# Side-chain chemistry at a minibinder interface with a YqcI/YcgG family protein

The binding site on this YqcI/YcgG family protein from Actinomycetes mixes aromatic and aliphatic side chains with charged and polar ones. A binder has to cover the nonpolar surface without paying too much to strip water from the polar groups beside it.

Target sequence: MTDIPVGTFTSLQQDSACLFATRARLEAAPVFDGTDAFTAGRAAAPALVDFAWRAQAEELDGLVLELTYRPLGADLDTLAVTVRQVISGLLDAIGTDPGTALRDAGTPGWWLTLAGTRWFVVVFAPCYPSTSPRSTHGLTSTFLLLQPVHSFDRHASPKGSVIAPVVRQRIRDAHTVAGCPYDPALAQQDIEALKFIAPLHQDDPPVTWWQPGLHCPETA

Starting minibinder, 68 residues: SMTEKYFMVVFFYAARLAYFVATPGSDPDDPEAREFLARAEEKFERAYKETGSPEFKAALEIARLLLS

Predicted structure:
């Protein structure tokens, strides 16, 4: 298995002459080489707590967890278990009961909360086809990118203005043409947990990785 | 690994574009927003050419629409 050093993600910022692109400040937790995803989550917790403490003042954008054991991300069903176990390990190490924290993950308004921070989580894995934005493009590791919600306020949204209604309609039309229909009524019931793990193909059912968590293995 | 590094940066742009679109009060004519959208368009065009991803195609078309 390949060990990806911390500096790998720092160099991404240096590949661009664009000032805006160099503001993606990523850090990596120590690479996890073991076979147990719950242990990987527990092992990453100190790095996550330190990252969360520093992220606002240092304008950090994301923490990367890497699991090098290929079977953990080799297919979508195993990936769902891996992600549930990593997140459960993080929660357990921070002193939050995973069953309680994940109980309502399938409802609108739920957010993963770790170390007093809300997170967007995106998973990259070997099982994804090369056309997927979640593909690892030949790497055998599984990656979790944890992005604090406040990071998005620093880089994207001006205040005090609105996108014109005619432009919003054209954005909805572009989603439909691309095969990703947008419905504002459904967006109000958007479930953040479903965004962690993309399906392998556009027409596949969503991945409800949190549901088997009623009896998390970390309690053994 | 160098290819994987580039696509993680592209995903950051896609996530921020989605947030920009979903956030009330976003202004595509704001100079910082336009600079972001121009950089995002460049990243999405390359990513789409290299992957054929429908998600990157949608992101590219949206960035172009907002820039127009």
């Amino acid at each position: 298995m390949t060990d990806i050093p911390v500096g790998t993600f720092t160099s991404l910022q240096q590949d661009s002459a664009c000032l805006f692109a160099t503001r993606a400040r990523l850090e990596a937790a120590p690479v996890f080489d073991g076979t147990d995803a719950f242990t990987a989550g527990r092992a990453a917790a100190p790095a996550l707590v330190d990252f969360a403490w520093r992220a606002q003042a240092e304008e950090l954008d994301g923490l990367v967890l890497e699991l090098t054991y290929r079977p953990l991300g080799a297919d979508l069903d195993t990936l769902a278990v891996t992600v549930r176990q990593v997140i459960s390990g993080l929660l357990d190490a921070i002193g939050t009961d995973p069953g309680t924290a994940l109980r309502d993950a399938g409802t609108p308004g739920w957010w993963l909360t770790l170390a007093g921070t809300r997170w967007f989580v995106v998973v990259f894995a070997p099982c994804y086809p090369s056309t997927s934005p979640r593909s690892t493009h030949g790497l055998t590791s599984t990656f979790l990118l944890l992005q604090p919600v406040h990071s998005f306020d620093r880089h994207a949204s001006p205040k005090g203005s609105v996108i014109a209604p005619v432009v919003r309609q054209r954005i909805r039309d572009a989603h439909t043409v691309a095969g990703c229909p947008y419905d504002p009524a459904l967006a109000q019931q958007d479930i953040e947990a479903l965004k962690f793990i993309a399906p392998l193909h556009q027409d596949d059912p969503p991945v409800t990785w949190w549901q088997p968590g009623l009896h998390c293995p970390e309690t053994a | 690994s160098m290819t994987e590094k580039y696509f993680m940066v592209v995903f950051f742009y896609a996530a921020r574009l989605a947030y920009f679109v979903a956030t009330p009060g976003s202004d595509p004519d704001d100079p910082e927003a336009r600079e972001f959208l121009a950089r995002a368009e460049e990243k999405f065009e390359r990513a789409y050419k290299e992957t054929g991803s429908p998600e990157f195609k949608a992101a590219l078309e949206i960035a172009r629409l907002l820039l127009s």

Every structure and every judgment of binding here came from computation, with no experimental measurement behind it. Each variant was made from, and compared with, the best design up to that point, called the reference. All substitutions were in the binder.

## Variant 1: arginine 16 to serine

Arg16, in the binder's first helix, formed a salt bridge with target Asp61, hydrogen-bonded to target Ser151 and lay against target Phe152 and His155. With serine in its place, the design ranked worse and could not be placed reliably on the target. The starting pose may have depended on interactions that a short, neutral side chain could not supply.

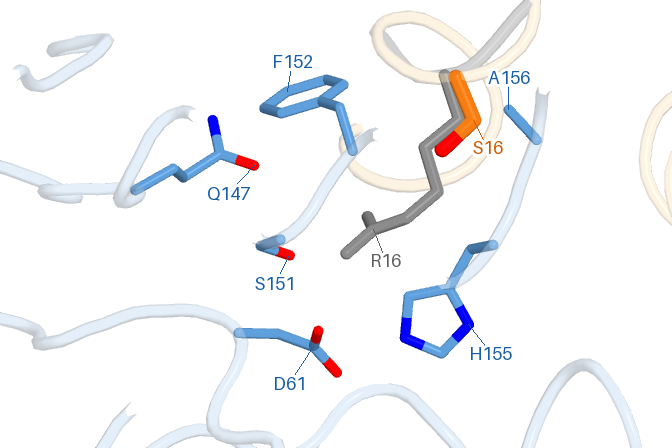
Arginine 16 (gray) to serine (orange), overlaid on the earlier design's pose, with target residues including Asp61, Ser151, Phe152 and His155 in blue. The close-ups each come from a single predicted structure, whose polar contacts are dashed; some don't hold up in repeat predictions, and the text doesn't count them.

## Variant 2: tyrosine 13 to isoleucine

Tyr13, also in the first helix, rested against target Phe20. Isoleucine was computed to be unfavorable, and the binding mode became uncertain. An aliphatic side chain may have been a poor replacement for the ring, either against the target or within the binder.

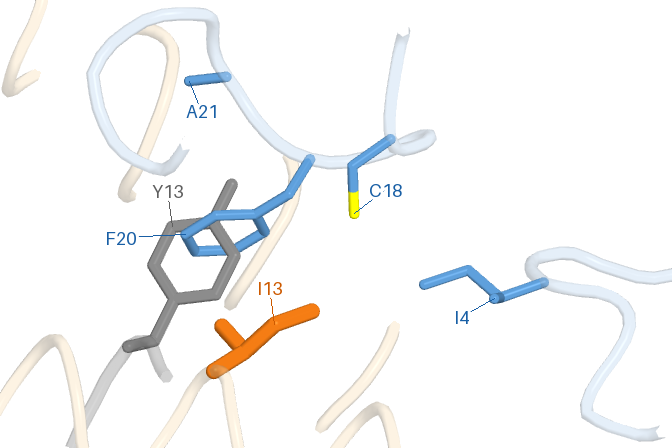
Tyrosine 13 to isoleucine, shown with target Cys18, Phe20 and Ala21.

## Variant 3: phenylalanine 12 to lysine

The ring of Phe12 reached from the first helix to target Leu26, Asp61 and Leu145. The lysine variant scored below the reference and yielded no trustworthy pose. Although lysine could in principle pair with the aspartate, burying its charge near the leucines probably cost more than pairing could repay.

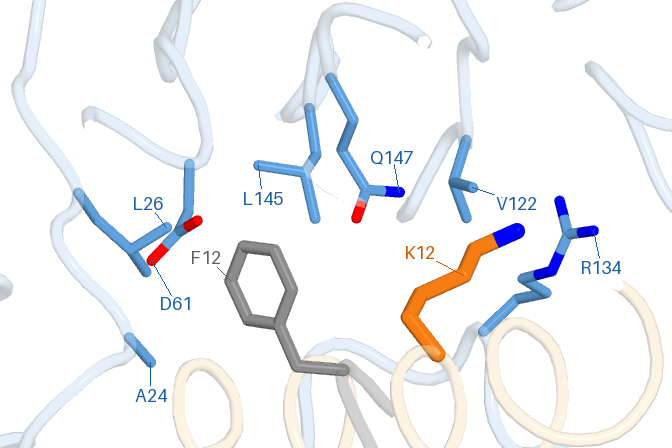
Phenylalanine 12 to lysine, overlaid on the earlier design's pose, with target Leu26, Asp61 and Leu145.

## Variant 4: threonine 51 to tyrosine

Thr51, in the second helix, only grazed target Ser130, Thr131 and His137. Predicted affinity was lower with tyrosine, and the starting design remained the reference. The modelled complex was too uncertain to interpret, though a large ring may have lacked room beside this target loop.

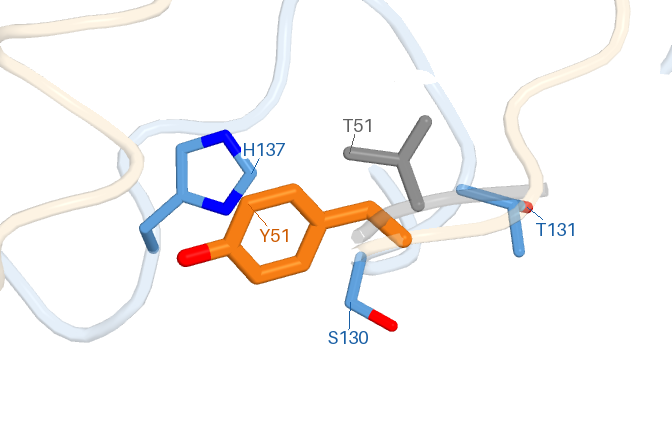
Threonine 51 to tyrosine, overlaid on the earlier design's pose, with target Ser130, Thr131 and His137.

## Variant 5: glutamate 4 to leucine and tyrosine 6 to glutamine

Early in the first helix, Glu4 made marginal contact with target Leu139, as did Tyr6 with target Leu12. The double substitution ranked better and became the reference.

Leu4 settled against target Phe124, Thr136, Leu139 and Phe143, while Gln6 found no consistent partner. The pose shifted, and binder Val9 left target Leu12. Exchanging a carboxylate for a hydrocarbon beside this largely nonpolar patch was the likeliest explanation, but neither substitution was tested alone.

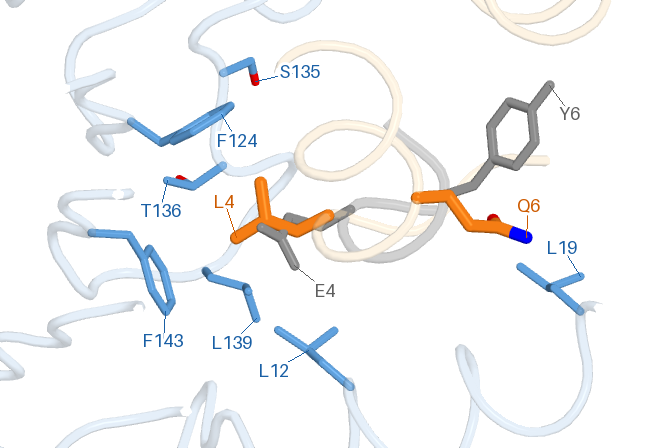
Glutamate 4 to leucine and tyrosine 6 to glutamine, with target Leu12, Phe124, Thr136, Leu139 and Phe143.

## Variant 6: serine 26 to leucine and glutamate 55 to phenylalanine

Ser26, in a binder loop, made backbone-to-backbone hydrogen bonds with target Ser161 and Ile163. Glu55, in the third helix, lay against target Pro133. Together the substitutions were computed to be unfavorable.

In a shifted pose, Leu26 touched target Ile163 without those hydrogen bonds, and Phe55 met target Pro133 and Pro181. The lost backbone pairing may have outweighed the added nonpolar contact, although either substitution could have been responsible.

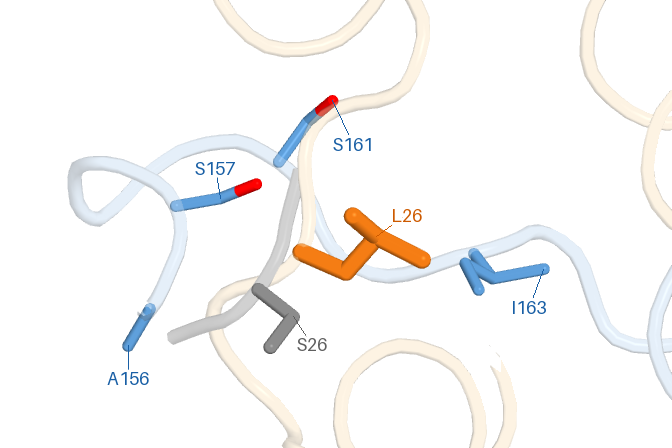
Serine 26 to leucine, shown with target Ser161 and Ile163.

## Variant 7: lysine 43 to leucine

Lys43, in the second helix, had no persistent contact with the target. The leucine variant scored far above the reference and replaced it, carrying Leu4 and Gln6 along.

Leu43 lay against target Phe20. As the pose adjusted, binder Gln6 also reached that ring, and binder Phe7 and Met8 gained target Pro133 and Leu26, respectively. Binder Leu4 lost target Thr136 and Leu139, and binder Arg16 no longer leaned on target His155. Covering an aromatic ring with a nonpolar side chain probably drove the gain, perhaps helped by the repositioning.

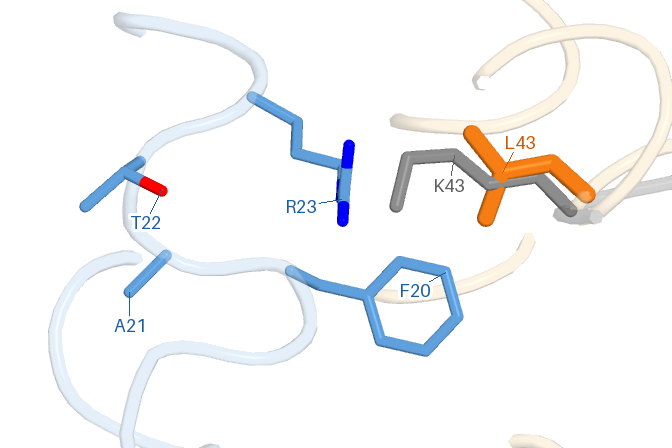
Lysine 43 to leucine, shown with target Phe20, Ala21, Thr22 and Arg23.

## Variant 8: glutamine 6 to tyrosine and valine 21 to tryptophan

Gln6 touched target Phe20. At the other end of the first helix, Val21 contacted target Ile171 and hydrogen-bonded through its backbone to target Arg168. With both positions aromatic, predicted affinity was lower.

The new residues kept the same partners. Elsewhere, binder Thr3 and Met8 gained contacts, while binder Phe7 lost target His137 and binder Thr51 lost target Pro133. These scattered changes did not clearly explain the result.

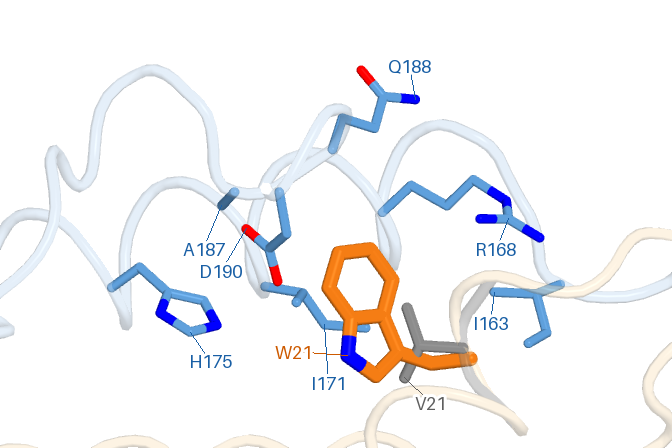
Valine 21 to tryptophan, shown with target Ile163, Arg168, Ile171 and His175.

## Variant 9: phenylalanine 12 to valine and arginine 16 to serine

In this reference, Phe12 sat among target Ala24, Asp61, Gln147 and Phe152, while Arg16 touched target Phe152 and hydrogen-bonded to target His155. The double substitution ranked about level and was not kept.

Val12 retained all its partners except target Phe152, and both its backbone and Ser16 hydrogen-bonded to target Gln147. Binder Tyr19 lost target Asp153. Serine 16 had been unfavorable in the starting design, but here arginine had no salt bridge to lose, which may explain the difference. Compensation by valine was also possible.

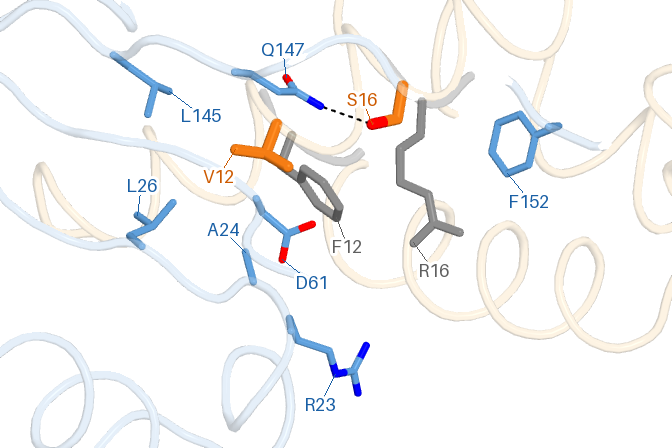
Phenylalanine 12 to valine and arginine 16 to serine, with target Ala24, Asp61, Gln147 and Phe152.

## Variant 10: phenylalanine 12 to asparagine

Phe12, with the same target neighbors, was next replaced alone. Predicted affinity was essentially unchanged, and phenylalanine stayed. Asn12 touched target Ala24 and hydrogen-bonded to target Gln147. In this partly polar setting, a neutral amide's hydrogen bond may have made up for the lost ring.

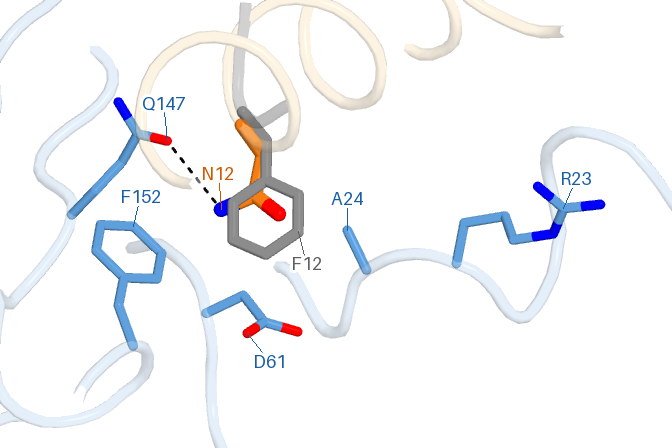
Phenylalanine 12 to asparagine, shown with target Ala24, Asp61 and Gln147.

## Variant 11: phenylalanine 11 to tryptophan and alanine 33 to leucine

Phe11, in the first helix, fitted among target Val122, Phe124, Pro133 and Arg134. Ala33, in the second, had no regular target partner. This variant ranked far worse.

Trp11 kept those neighbors and added a hydrogen bond to the backbone of target Pro133, while Leu33 only brushed target His155. Binder Asp27 lost target Val162, but the contacts offered no clear cause for so large a drop. The bulkier indole may have strained the fit, though an effect of Leu33 could not be excluded.

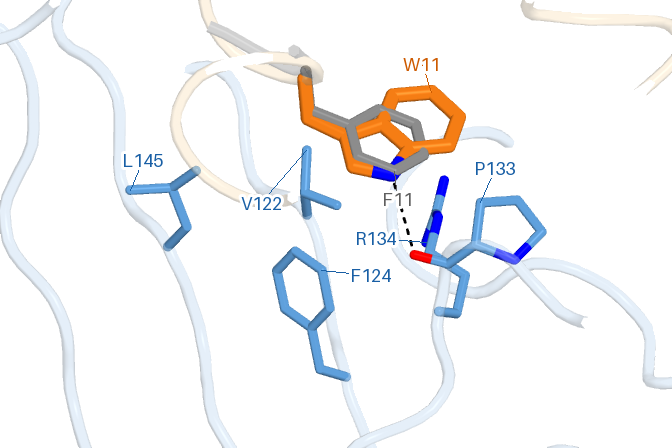
Phenylalanine 11 to tryptophan, shown with target Val122, Phe124, Pro133 and Arg134.

## Variant 12: tyrosine 19 to methionine

Tyr19, late in the first helix, contacted target Phe120, Val149 and Phe152 and hydrogen-bonded to target Asp153. Methionine scored on a par with it and was not adopted. Met19 kept the nonpolar partners and gave up the aspartate, suggesting that the hydrogen bond brought little net benefit.

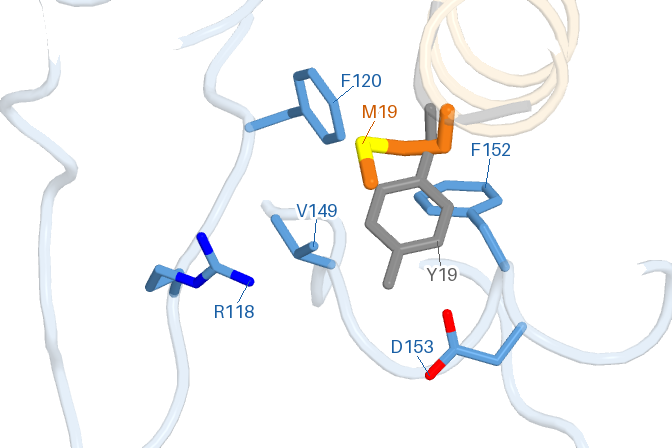
Tyrosine 19 to methionine, shown with target Phe120, Val149, Phe152 and Asp153.

## Variant 13: phenylalanine 11 to methionine

Phe11 still occupied the pocket formed by target Val122, Phe124, Pro133 and Arg134. Methionine was computed to be favorable, and it joined Leu4, Gln6 and Leu43 in the new reference.

Met11 touched the same residues, but the pose moved. Binder Leu4 regained target Leu139, binder Ala18 reached target Tyr182, and binder Ser53 hydrogen-bonded to the backbone of target Thr131. Binder Phe7 and Met8 lost some contacts. A slimmer, flexible side chain probably filled the pocket while letting the helix seat more comfortably.

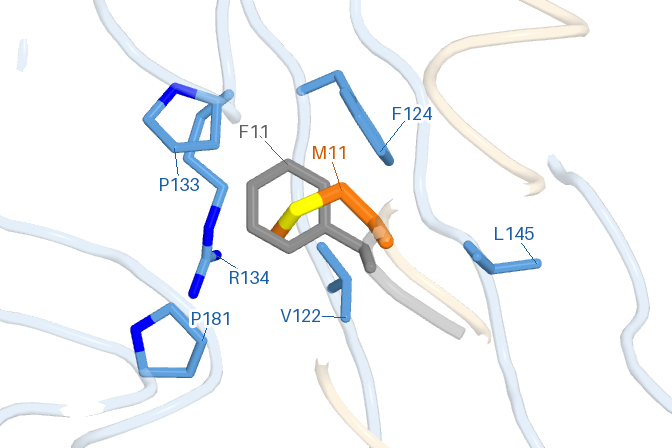
Phenylalanine 11 to methionine, shown with target Val122, Phe124, Pro133 and Arg134.

## Variant 14: tyrosine 13 to leucine

By this stage, Tyr13 made no sustained contact with the target. The leucine variant scored below the reference. Leu13 had no stable partner either, and a new salt bridge between binder Glu35 and target Arg23 did not account for the decline. Since isoleucine had also been unfavorable, tyrosine may have helped maintain the binder's own shape.

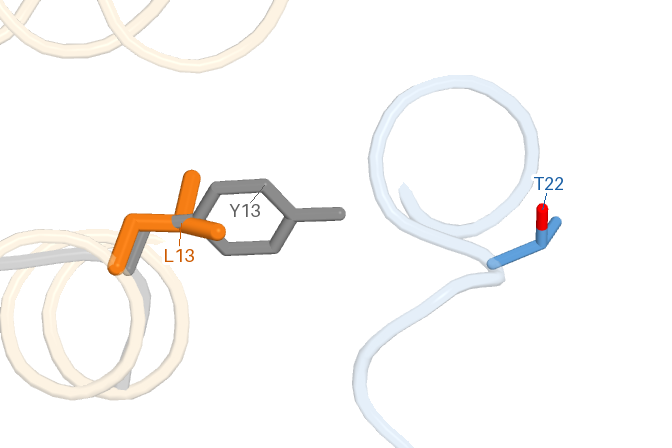
Tyrosine 13 to leucine, shown with target Thr22.

## Variant 15: arginine 16 to isoleucine

Arg16 now lay along target Phe152 and His155. Isoleucine was computed to be roughly neutral, so the reference stood. Ile16 kept both partners, and binder Phe12, Ala15 and Tyr19 picked up further contacts. In this pose, arginine's charge appeared dispensable.

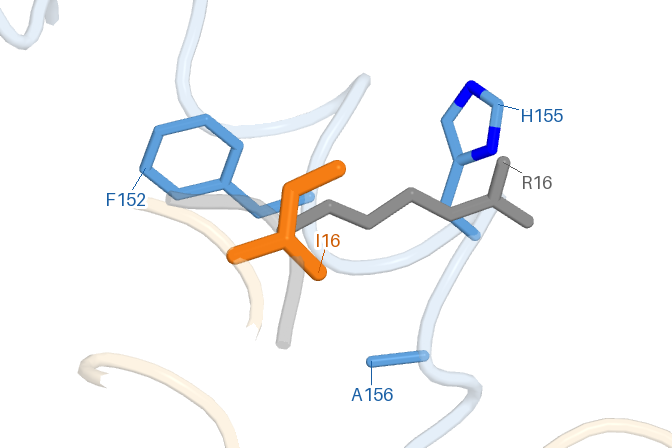
Arginine 16 to isoleucine, shown with target Phe152, His155 and Ala156.

## Variant 16: alanine 58 to tryptophan

Ala58, in the third helix, touched target Ala174. The tryptophan variant ranked about the same and was not carried forward. Trp58 extended the contact to target His175 and Cys180, so there seemed to be room for a large ring but little reward for it.

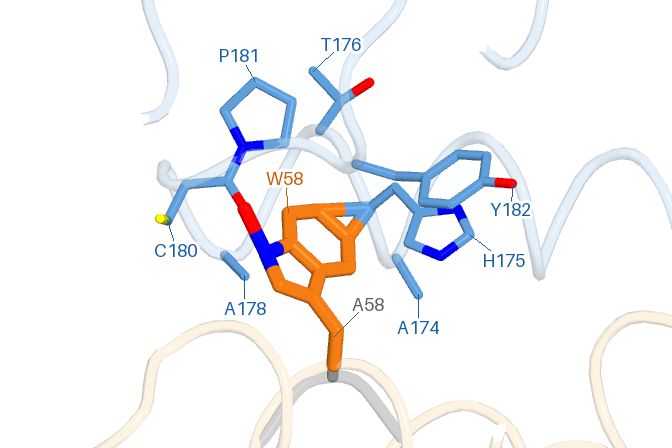
Alanine 58 to tryptophan, shown with target Ala174, His175 and Cys180.

## Variant 17: arginine 16 to lysine

This substitution preserved the positive charge of Arg16, which rested on target Phe152 and His155. Predicted affinity hardly moved, and arginine was retained. Lys16 kept both contacts and added a hydrogen bond to the histidine, again suggesting a position tolerant of varied chemistry in this pose.

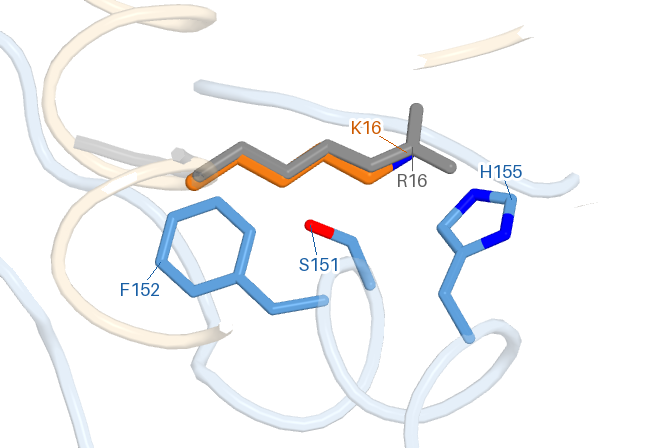
Arginine 16 to lysine, shown with target Ser151, Phe152 and His155.

## What the predictions favored at this site

The best design overall was variant 13, which ranked far better than the start and had a confidently predicted interface. It carried glutamate 4 to leucine, tyrosine 6 to glutamine, phenylalanine 11 to methionine and lysine 43 to leucine.

Final sequence: SMTLKQFMVVMFYAARLAYFVATPGSDPDDPEAREFLARAEELFERAYKETGSPEFKAALEIARLLLS

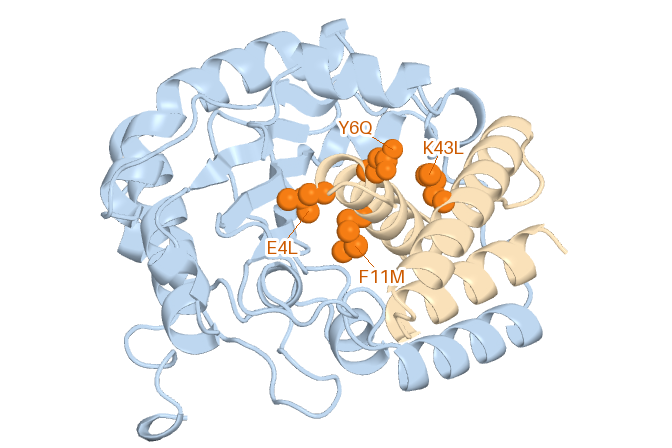
The whole final complex, with the target pale blue, the binder pale orange and the side chains that differ from the start as orange spheres.

The predictions favored nonpolar side chains over two regions. Binder Leu4, Met8 and Met11 surrounded target Phe124, while binder Leu43 covered target Leu19 and Phe20, joined on that ring by binder Gln6 and Val9. The clearest evidence supported leucine at 43 and flexible methionine at 11; leucine at 4 and glutamine at 6 were supported only as a pair. Binder Ile62 and Leu66 also covered target Ile171, but were never varied.

In the later poses, binder position 12 accepted smaller neutral residues, 16 took charged or uncharged ones, 19 took methionine and 58 took tryptophan, all without predicted gain.

The predictions argued against aliphatic replacements for binder Tyr13 and, in the starting pose, against lysine at 12, tyrosine at 51 or serine in place of a salt-bridged Arg16. Paired substitutions cast less certain doubt on tryptophan at 11 or 21 and on disturbing the backbone pairing at Ser26. Overall, they favored moderately sized hydrophobic residues facing the target's nonpolar patches, and no variant that introduced a larger aromatic residue ranked better.